User: The target is an Hpt domain-containing protein from Tepidicella, possibly just one domain of it.

Target sequence: MTGCLPEGLSAPEREAVSRYFEGDAQLFIAFRASCLTQFRQDFSAAEHALATADRAALRRIVHSLKSVCLTLGQADLSAQARRLEAEVPMAAWADVEAGWRRLQQGMRAAWAIPD

Starting minibinder, 73 residues: DDFMIYIENLFEALEEISKGASPSKARKIIRVIEKLAAAFFDDDDDDGDDRFRDILIFFLRRAEKRKRRRRRR

Folding the sequences together gives this model.
């Protein structure tokens, strides 16, 4: 919740601002807001991909989340998404679904995204 | 679900910030977009540079043409 205040950027977020946004917190905050809005749609699309066993769609979603998490300062979630992206084409579907649920839970915790 | 959606949404948000922006601010915004796109096309993607270049050119041309053509007069 505190990450919503202008002066409340976390240390990982301040590092991302320096690395990707040339120190401009206004640009970072605009990007983060867009990402938070899009995360809801990505979660819904991932649930649909899971329900229809659509590996290609899920892989594309996870590929995008790998990069978005990195640029928002969540290197651990990005690494988790990278591993899931590699597994989606071939792993047993139960393992793919479990991996997605872990990634989703981590993202919900990182940005206080409600269930 | 496509990385392009995140970039398109960012461009729309940044167009409002870029209105009246100095030339140096506009150049910074472009560099930021380049860095974000590069983060999305890592080294194990053989056509990442071309896709990044095409995305950047597309959005820069769209932004310029929208400013010139939107009003028509």
């Amino acid at each position: 919740m505190t990450g919503c205040l202008p002066e409340g950027l976390s240390a990982p977020e301040r590092e991302a601002v320096s690395r990707y946004f040339e120190g401009d917190a206004q640009l970072f905050i605009a990007f983060r807001a867009s990402c938070l809005t899009q995360f809801r749609q990505d979660f819904s699309a991932a649930e649909h991909a899971l329900a229809t066993a659509d590996r290609a769609a899920l892989r594309r979603i996870v590929h995008s989340l790998k990069s978005v998490c990195l640029t928002l300062g969540q290197a651990d979630l990005s690494a988790q998404a990278r591993r899931l992206e590699a597994e989606v084409p071939m792993a047993a579907w139960a393992d793919v679904e479990a991996g997605w649920r872990r990634l989703q839970q981590g993202m919900r915790a990182a940005w206080a995204i409600p269930d | 679900d496509d990385f392009m959606i995140y970039i398109e949404n960012l461009f729309e948000a940044l167009e409002e910030i870029s209105k009246g922006a100095s030339p140096s601010k506009a150049r910074k915004i472009i560099r930021v977009i380049e860095k974000l796109a590069a983060a999305f096309f890592d080294d194990d993607d053989d056509d990442g540079d071309d896709r990044f270049r095409d995305i950047l050119i597309f959005f820069l041309r769209r932004a310029e043409k929208r400013k010139r053509r939107r009003r028509r007069r």

Where do they meet?

Expert: All structures and binding outcomes here are computed predictions, not measurements. Two binder helices lie across a mostly helical site. The target offers hydrophobic Phe21, Leu27, Phe31 and Val68, along with polar residues such as Glu22, Gln38, Asp42 and Ser64. The starting binder is the current lead, and each design edits whichever binder holds that place.

User: With Asp1 to Met, Lys28 to Asn and Lys35 to His, would the binder hold on more firmly?

Expert: No, less firmly, by prediction. Both lysines, on helix 2, form salt bridges in the lead, to target Asp24 and Glu22 respectively. Losing their charges may hurt, but the variant cannot be placed reliably.

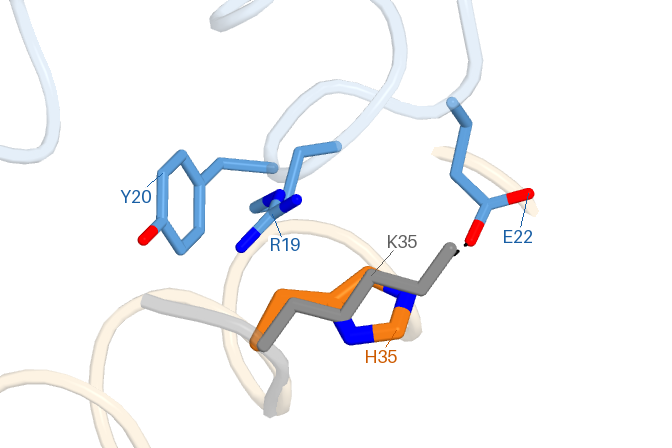
Lys35 to His near target Tyr20 and Glu22, with the old side chain gray, the new one orange and target residues blue. Only one of the repeated predictions is pictured each time, with dashes for its possible hydrogen bonds; the discussion ignores those that don't recur across predictions.

User: Should we expect improvement from Phe3 to Ile, Asn9 to Arg, Glu16 to Ala and Leu36 to Ile?

Expert: Yes, improvement is expected, and this becomes the current lead. On helix 1, Asn9 only grazes target Ser34 and Gln38, whereas the longer Arg packs against both and hydrogen-bonds to Gln38. That may outweigh position 36 keeping target Phe21 but losing Phe31 and Thr71.

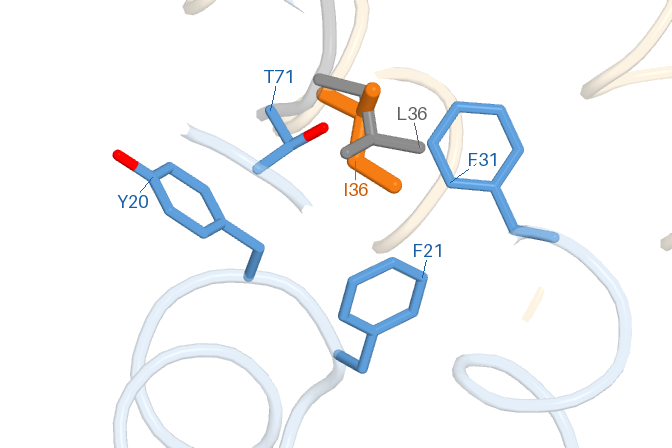
Leu36 to Ile among target Phe21, Phe31 and Thr71.

User: Claim: Arg9 to Lys, Val32 to Phe and Lys35 to Ala make a better binder. Agree?

Expert: Disagree; predicted binding is far worse, with no dependable pose. In the lead, Val32 nestles against target Phe21, Glu22 and Leu27, where a ring may not fit. The other edits remove side chains touching target Gln38 and Tyr20.

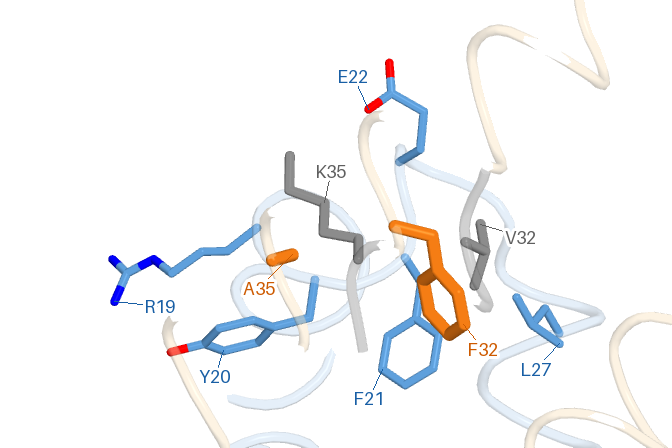
Val32 to Phe and Lys35 to Ala near target Tyr20, Phe21 and Leu27.

User: Would Tyr6 to Lys and Asp45 to Leu give a firmer hold?

Expert: No, the predicted hold is weaker. Tyr6, on helix 1, touches target Cys35, Gln38, Phe39, Ser64 and Val68 and hydrogen-bonds to Asp42. Lys pairs with Asp42 but loses most of that packing, suggesting charge cannot replace the ring. Binder position 45 makes no lasting contact.

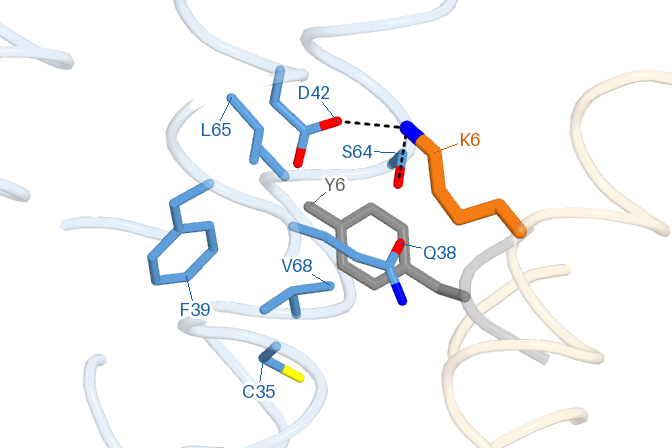
Tyr6 to Lys beside target Phe39, Asp42 and Ser64.

User: If we introduce Ala13 to Val, Ile17 to Phe and Lys28 to Met, should the binder improve?

Expert: Yes, expect improvement; all three carry forward. Val13 stays on target Ala30, and Phe17 adds Ala30 to its contacts with Gln26 and Leu27. Met28 stays against target Glu22 but gives up the Asp24 salt bridge. Fuller hydrophobic packing along helix 1 plausibly compensates.

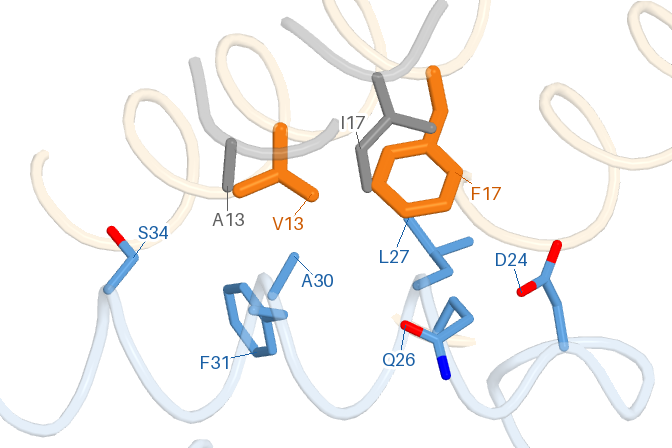
Ile17 to Phe and Ala13 to Val near target Gln26, Leu27 and Ala30.

User: Claim: Tyr6 to Ser, Phe40 to Ala and Asp44 to Ser beat the current lead. Agree?

Expert: Disagree; modelled binding is far worse, and the pose shifts. Phe40, on helix 2, covers target Ser67, Val68 and Thr71. The small replacements at 6 and 40 merely brush the target, probably leaving both aromatic sites underfilled.

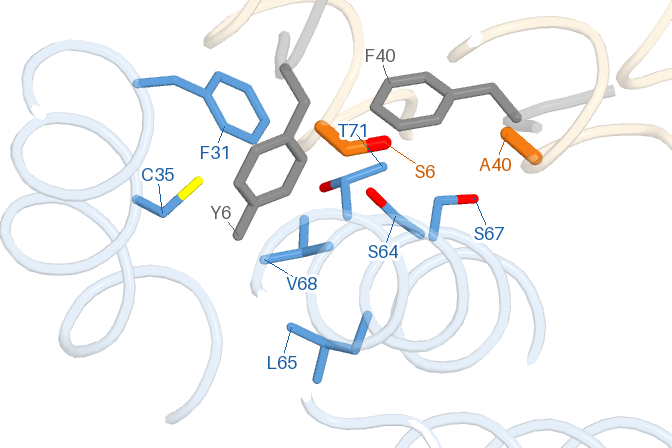
Tyr6 to Ser and Phe40 to Ala near target Ser64, Ser67 and Val68.

User: Would Phe17 to Leu and Lys35 to Pro tighten the grip?

Expert: No, the computed grip loosens. Leu17 loses target Ala30, and Pro35 loses the salt bridge to target Glu22. Proline, lacking a backbone hydrogen-bond donor, may also strain helix 2.

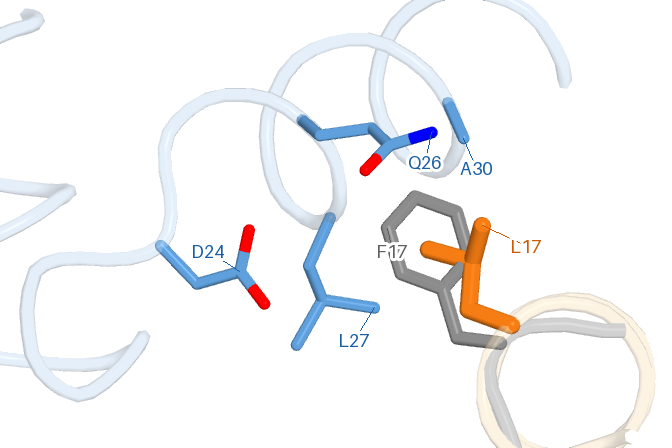
Phe17 to Leu near target Gln26, Leu27 and Ala30.

User: Should Tyr6 to Phe and Leu14 to Pro help?

Expert: No, expect a large decline. The binder shifts, position 6 loses its whole network, and position 14 leaves target Leu27. Proline may distort helix 1, so the missing tyrosine hydroxyl cannot be singled out.

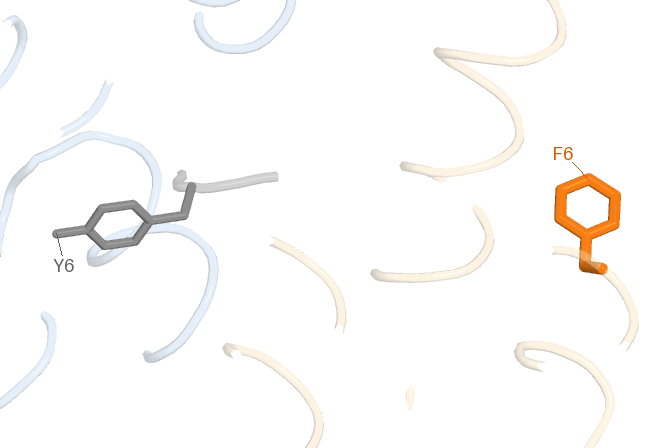
Tyr6 to Phe, with the old binder laid onto the new pose and no target residue close enough to draw.

User: Claim: Ile3 to Pro, Arg31 to Phe and Asp44 to Tyr improve binding. Agree?

Expert: Disagree; the prediction is far worse. Pro3 cannot donate the backbone hydrogen bond that Ile3 appears to offer target Ser64. On helix 2, the new Phe31 still touches target Glu22 but has no charge for a salt bridge. Either loss could matter.

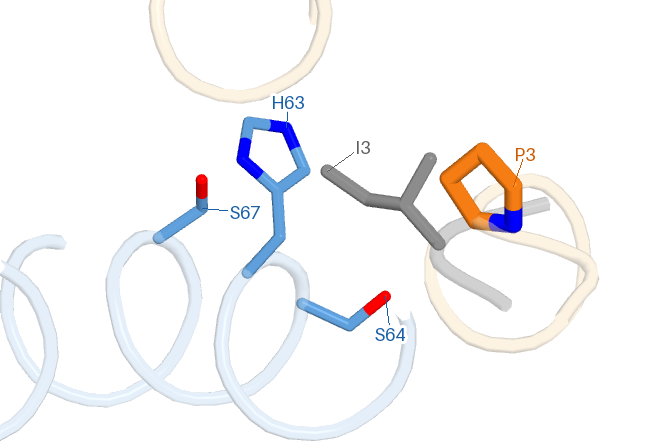
Ile3 to Pro near target His63, Ser64 and Ser67.

User: With Ile5 to Gln, Leu10 to Tyr, Lys35 to Trp and Ala39 to Met, is the hold firmer?

Expert: No, it is predicted to be much weaker. The original residues meet target Gln38, Phe31, Glu22 and Tyr20, respectively. Bulkier replacements may crowd the interface, though no trustworthy pose shows this.

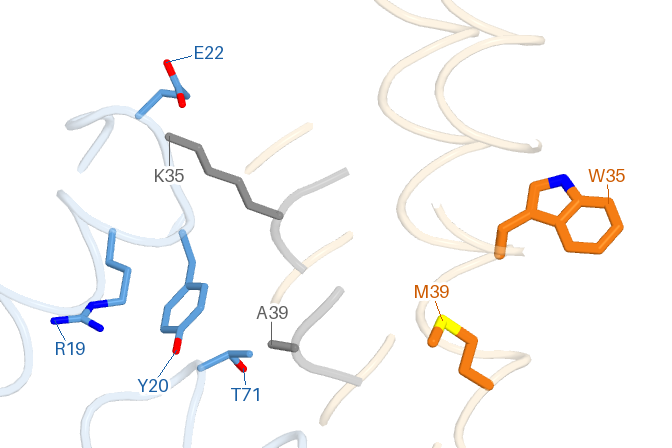
Ala39 to Met and Lys35 to Trp, laid onto the earlier pose, near target Tyr20, Glu22 and Thr71.

User: Should we expect gains from Ile3 to Phe, Tyr6 to Val, Leu10 to Met and Asp43 to Glu?

Expert: No, expect a steep decline. Val6 hardly reaches the target, and loop residue 43 loses salt bridges to target Lys66 and Arg82. These look likelier causes than Phe3 and Met10, which still touch target Ser64 and Phe31, respectively.

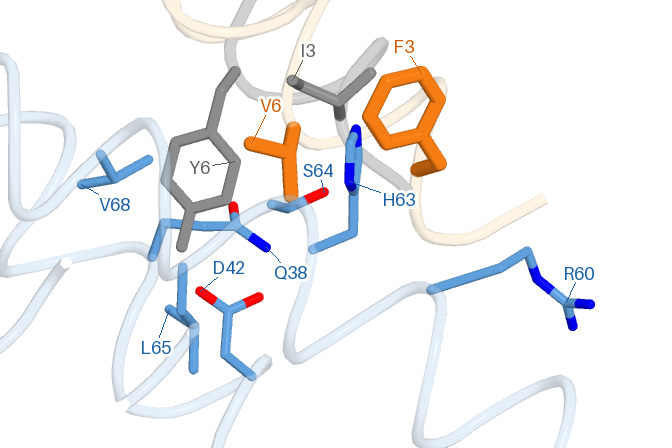
Tyr6 to Val and Ile3 to Phe near target Asp42, His63 and Ser64.

User: Claim: Asp1 to Thr, Leu10 to Ser, Ile36 to Phe and Phe40 to Tyr bind better. Agree?

Expert: Disagree; computed binding is far worse. Ser10 puts a small polar group against target Phe31, probably a poor match. Phe36 trades target Phe21 for Phe31 and Thr71, while Tyr40 leaves target Val68 and Thr71 for His63.

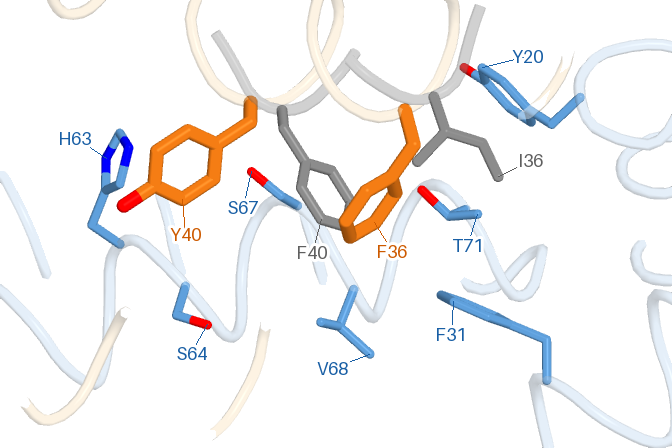
Phe40 to Tyr and Ile36 to Phe near target Phe31, His63 and Thr71.

User: Would Ala39 to Tyr, Phe40 to Tyr and Asp44 to Asn hold the target more firmly?

Expert: No, less firmly in the model. Tyr40 keeps its packing and gains a hydrogen bond to target Thr71, but loses the backbone bond to Ser67. Tyr39 leaves target Tyr20 for Ser67 and Leu70, perhaps too large for alanine's spot.

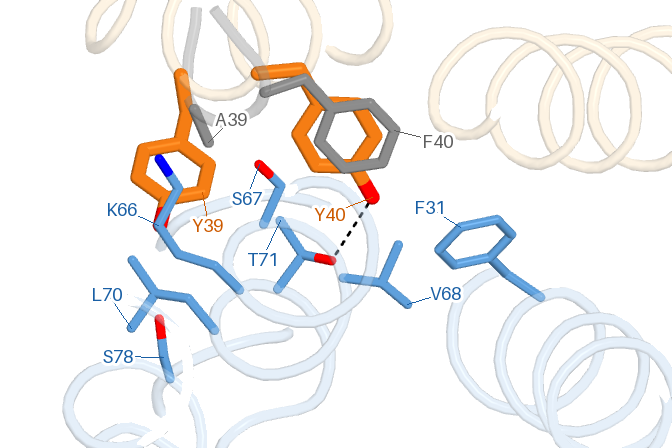
Phe40 to Tyr and Ala39 to Tyr near target Ser67, Leu70 and Thr71.

User: If we introduce Asp1 to Thr and Ile3 to Leu, should binding improve?

Expert: No, expect no meaningful change, so the current lead stays. Thr1 drops a backbone hydrogen bond to target Ser64, but Leu3 keeps its own, along with the packing. The binder's tip seems fairly tolerant.

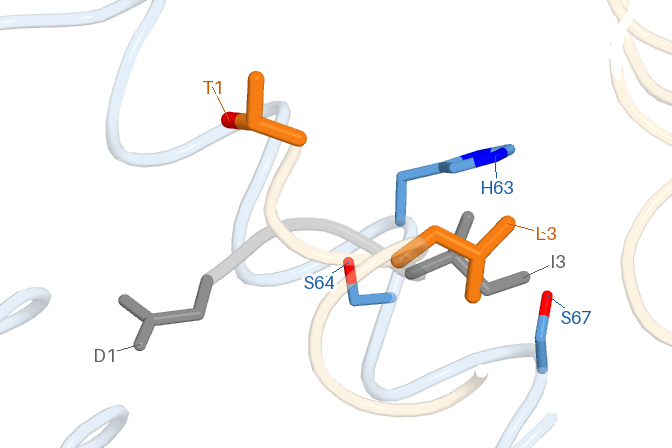
Asp1 to Thr and Ile3 to Leu near target His63 and Ser64, with the old binder laid onto the new pose.

User: Claim: Asp1 to Ser, Tyr6 to Thr, Phe17 to Met and Phe40 to Trp surpass the current lead. Agree?

Expert: Disagree; predicted binding is far worse, and the binder moves. Thr6 hydrogen-bonds to target Gln38 and Asp42 but lacks the ring's broad packing, a plausible cause. Met17 loses target Gln26, and Trp40 hydrogen-bonds to target Ser67 and Thr71 but leaves Val68.

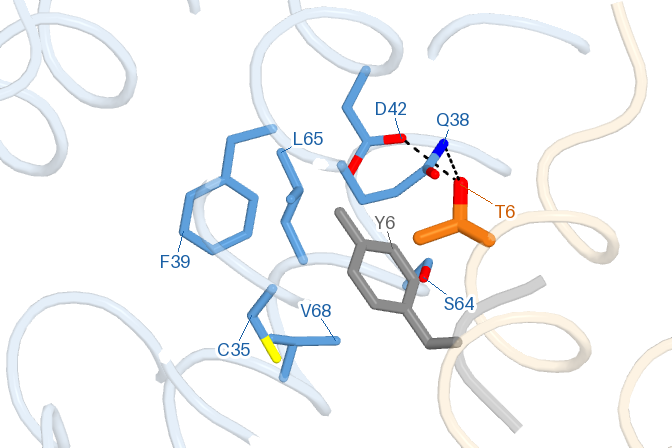
Tyr6 to Thr near target Gln38, Phe39 and Asp42.

User: Would Phe17 to Met and Arg31 to Trp strengthen the hold?

Expert: No, the modelled hold is much weaker. Met17 loses target Ala30, and Trp31 touches target Glu22 without arginine's salt bridge. Lost packing and lost charge pairing may both contribute.

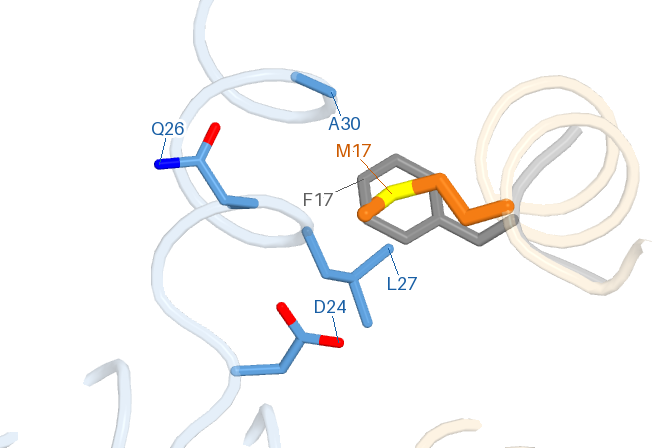
Phe17 to Met near target Gln26, Leu27 and Ala30.

User: Should Ile3 to Val, Arg31 to Leu, Ile36 to Arg and Asp43 to Asn improve it?

Expert: No, expect a large decline, with no reliable placement. The edits remove charges that pair with target Glu22, Lys66 and Arg82, and add one where Ile36 meets hydrophobic target Phe21. Any of these could be costly.

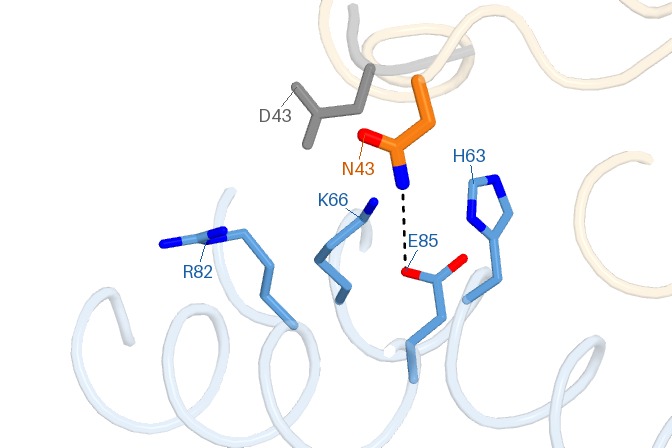
Asp43 to Asn near target Lys66 and Arg82.

User: Claim: Leu14 to Phe, Phe17 to Trp, Arg31 to Lys and Ala39 to Met make a better binder. Agree?

Expert: Disagree; it is predicted to bind far worse. Phe14 loses target Leu27, Trp17 trades target Ala30 for Asp24, and Lys31 loses target Glu22 despite its charge, suggesting arginine's reach matters. Met39 adds target Leu70 and Thr71 without rescuing the design.

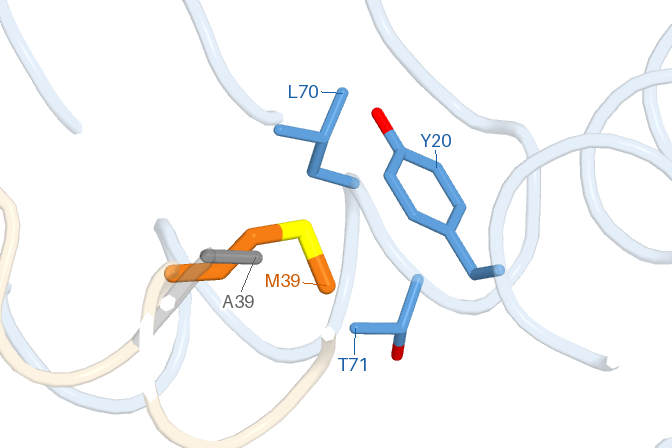
Ala39 to Met near target Tyr20, Leu70 and Thr71.

User: With Met4 to Ala and Phe40 to Trp, would the binder hold on more firmly?

Expert: Yes, more firmly by prediction, making this the current lead. Trp40 reaches target Phe31, keeps Val68 and hydrogen-bonds to Ser67's backbone, while binder Ile36 takes over target Thr71. Position 4 has no stable contact either way, so the larger ring is a plausible contributor, though neither edit is tested alone.

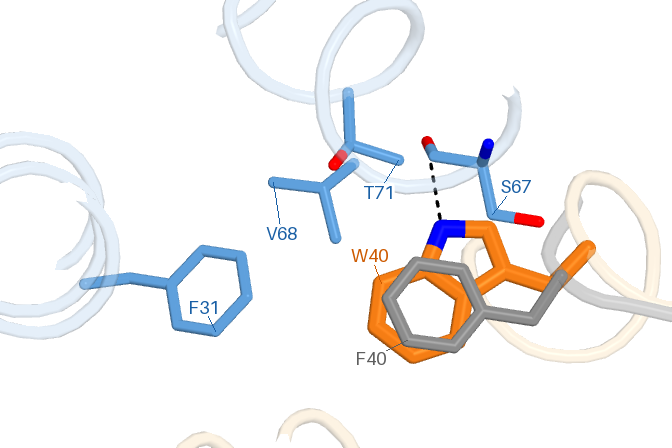
Phe40 to Trp among target Phe31, Ser67, Val68 and Thr71.

User: Which design is best overall?

Expert: That last one, predicted to bind far better than the start. It carries Phe3 to Ile, Met4 to Ala, Asn9 to Arg, Ala13 to Val, Glu16 to Ala, Ile17 to Phe, Lys28 to Met, Leu36 to Ile and Phe40 to Trp.

Final sequence: DDIAIYIERLFEVLEAFSKGASPSKARMIIRVIEKIAAAWFDDDDDDGDDRFRDILIFFLRRAEKRKRRRRRR

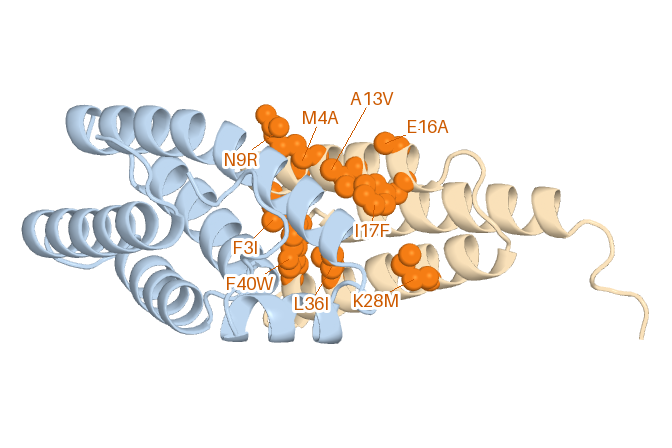
The final complex, with the target pale blue, the binder pale orange and side chains that differ from the start as orange spheres.

User: What does this target want from a binder?

Expert: Because the edits come in groups, individual preferences are inferences. On helix 1, the predictions favor Tyr6 for broad packing and a hydrogen bond to target Asp42, and Arg9 for reaching target Ser34 and Gln38. Hydrophobic Leu10, Val13, Leu14 and Phe17 cover target Leu27, Ala30 and Phe31.

On helix 2, they favor Arg31 and Lys35 beside target Glu22, compact Val32, Ile36 and Ala39 around target Tyr20 and Phe21, and a large aromatic at 40, preferably Trp with Tyr6 retained. They disfavor replacing Tyr6, putting proline in the helices, removing the charges facing target Glu22, and introducing bulky or polar side chains at the snug hydrophobic positions 10, 32 and 36.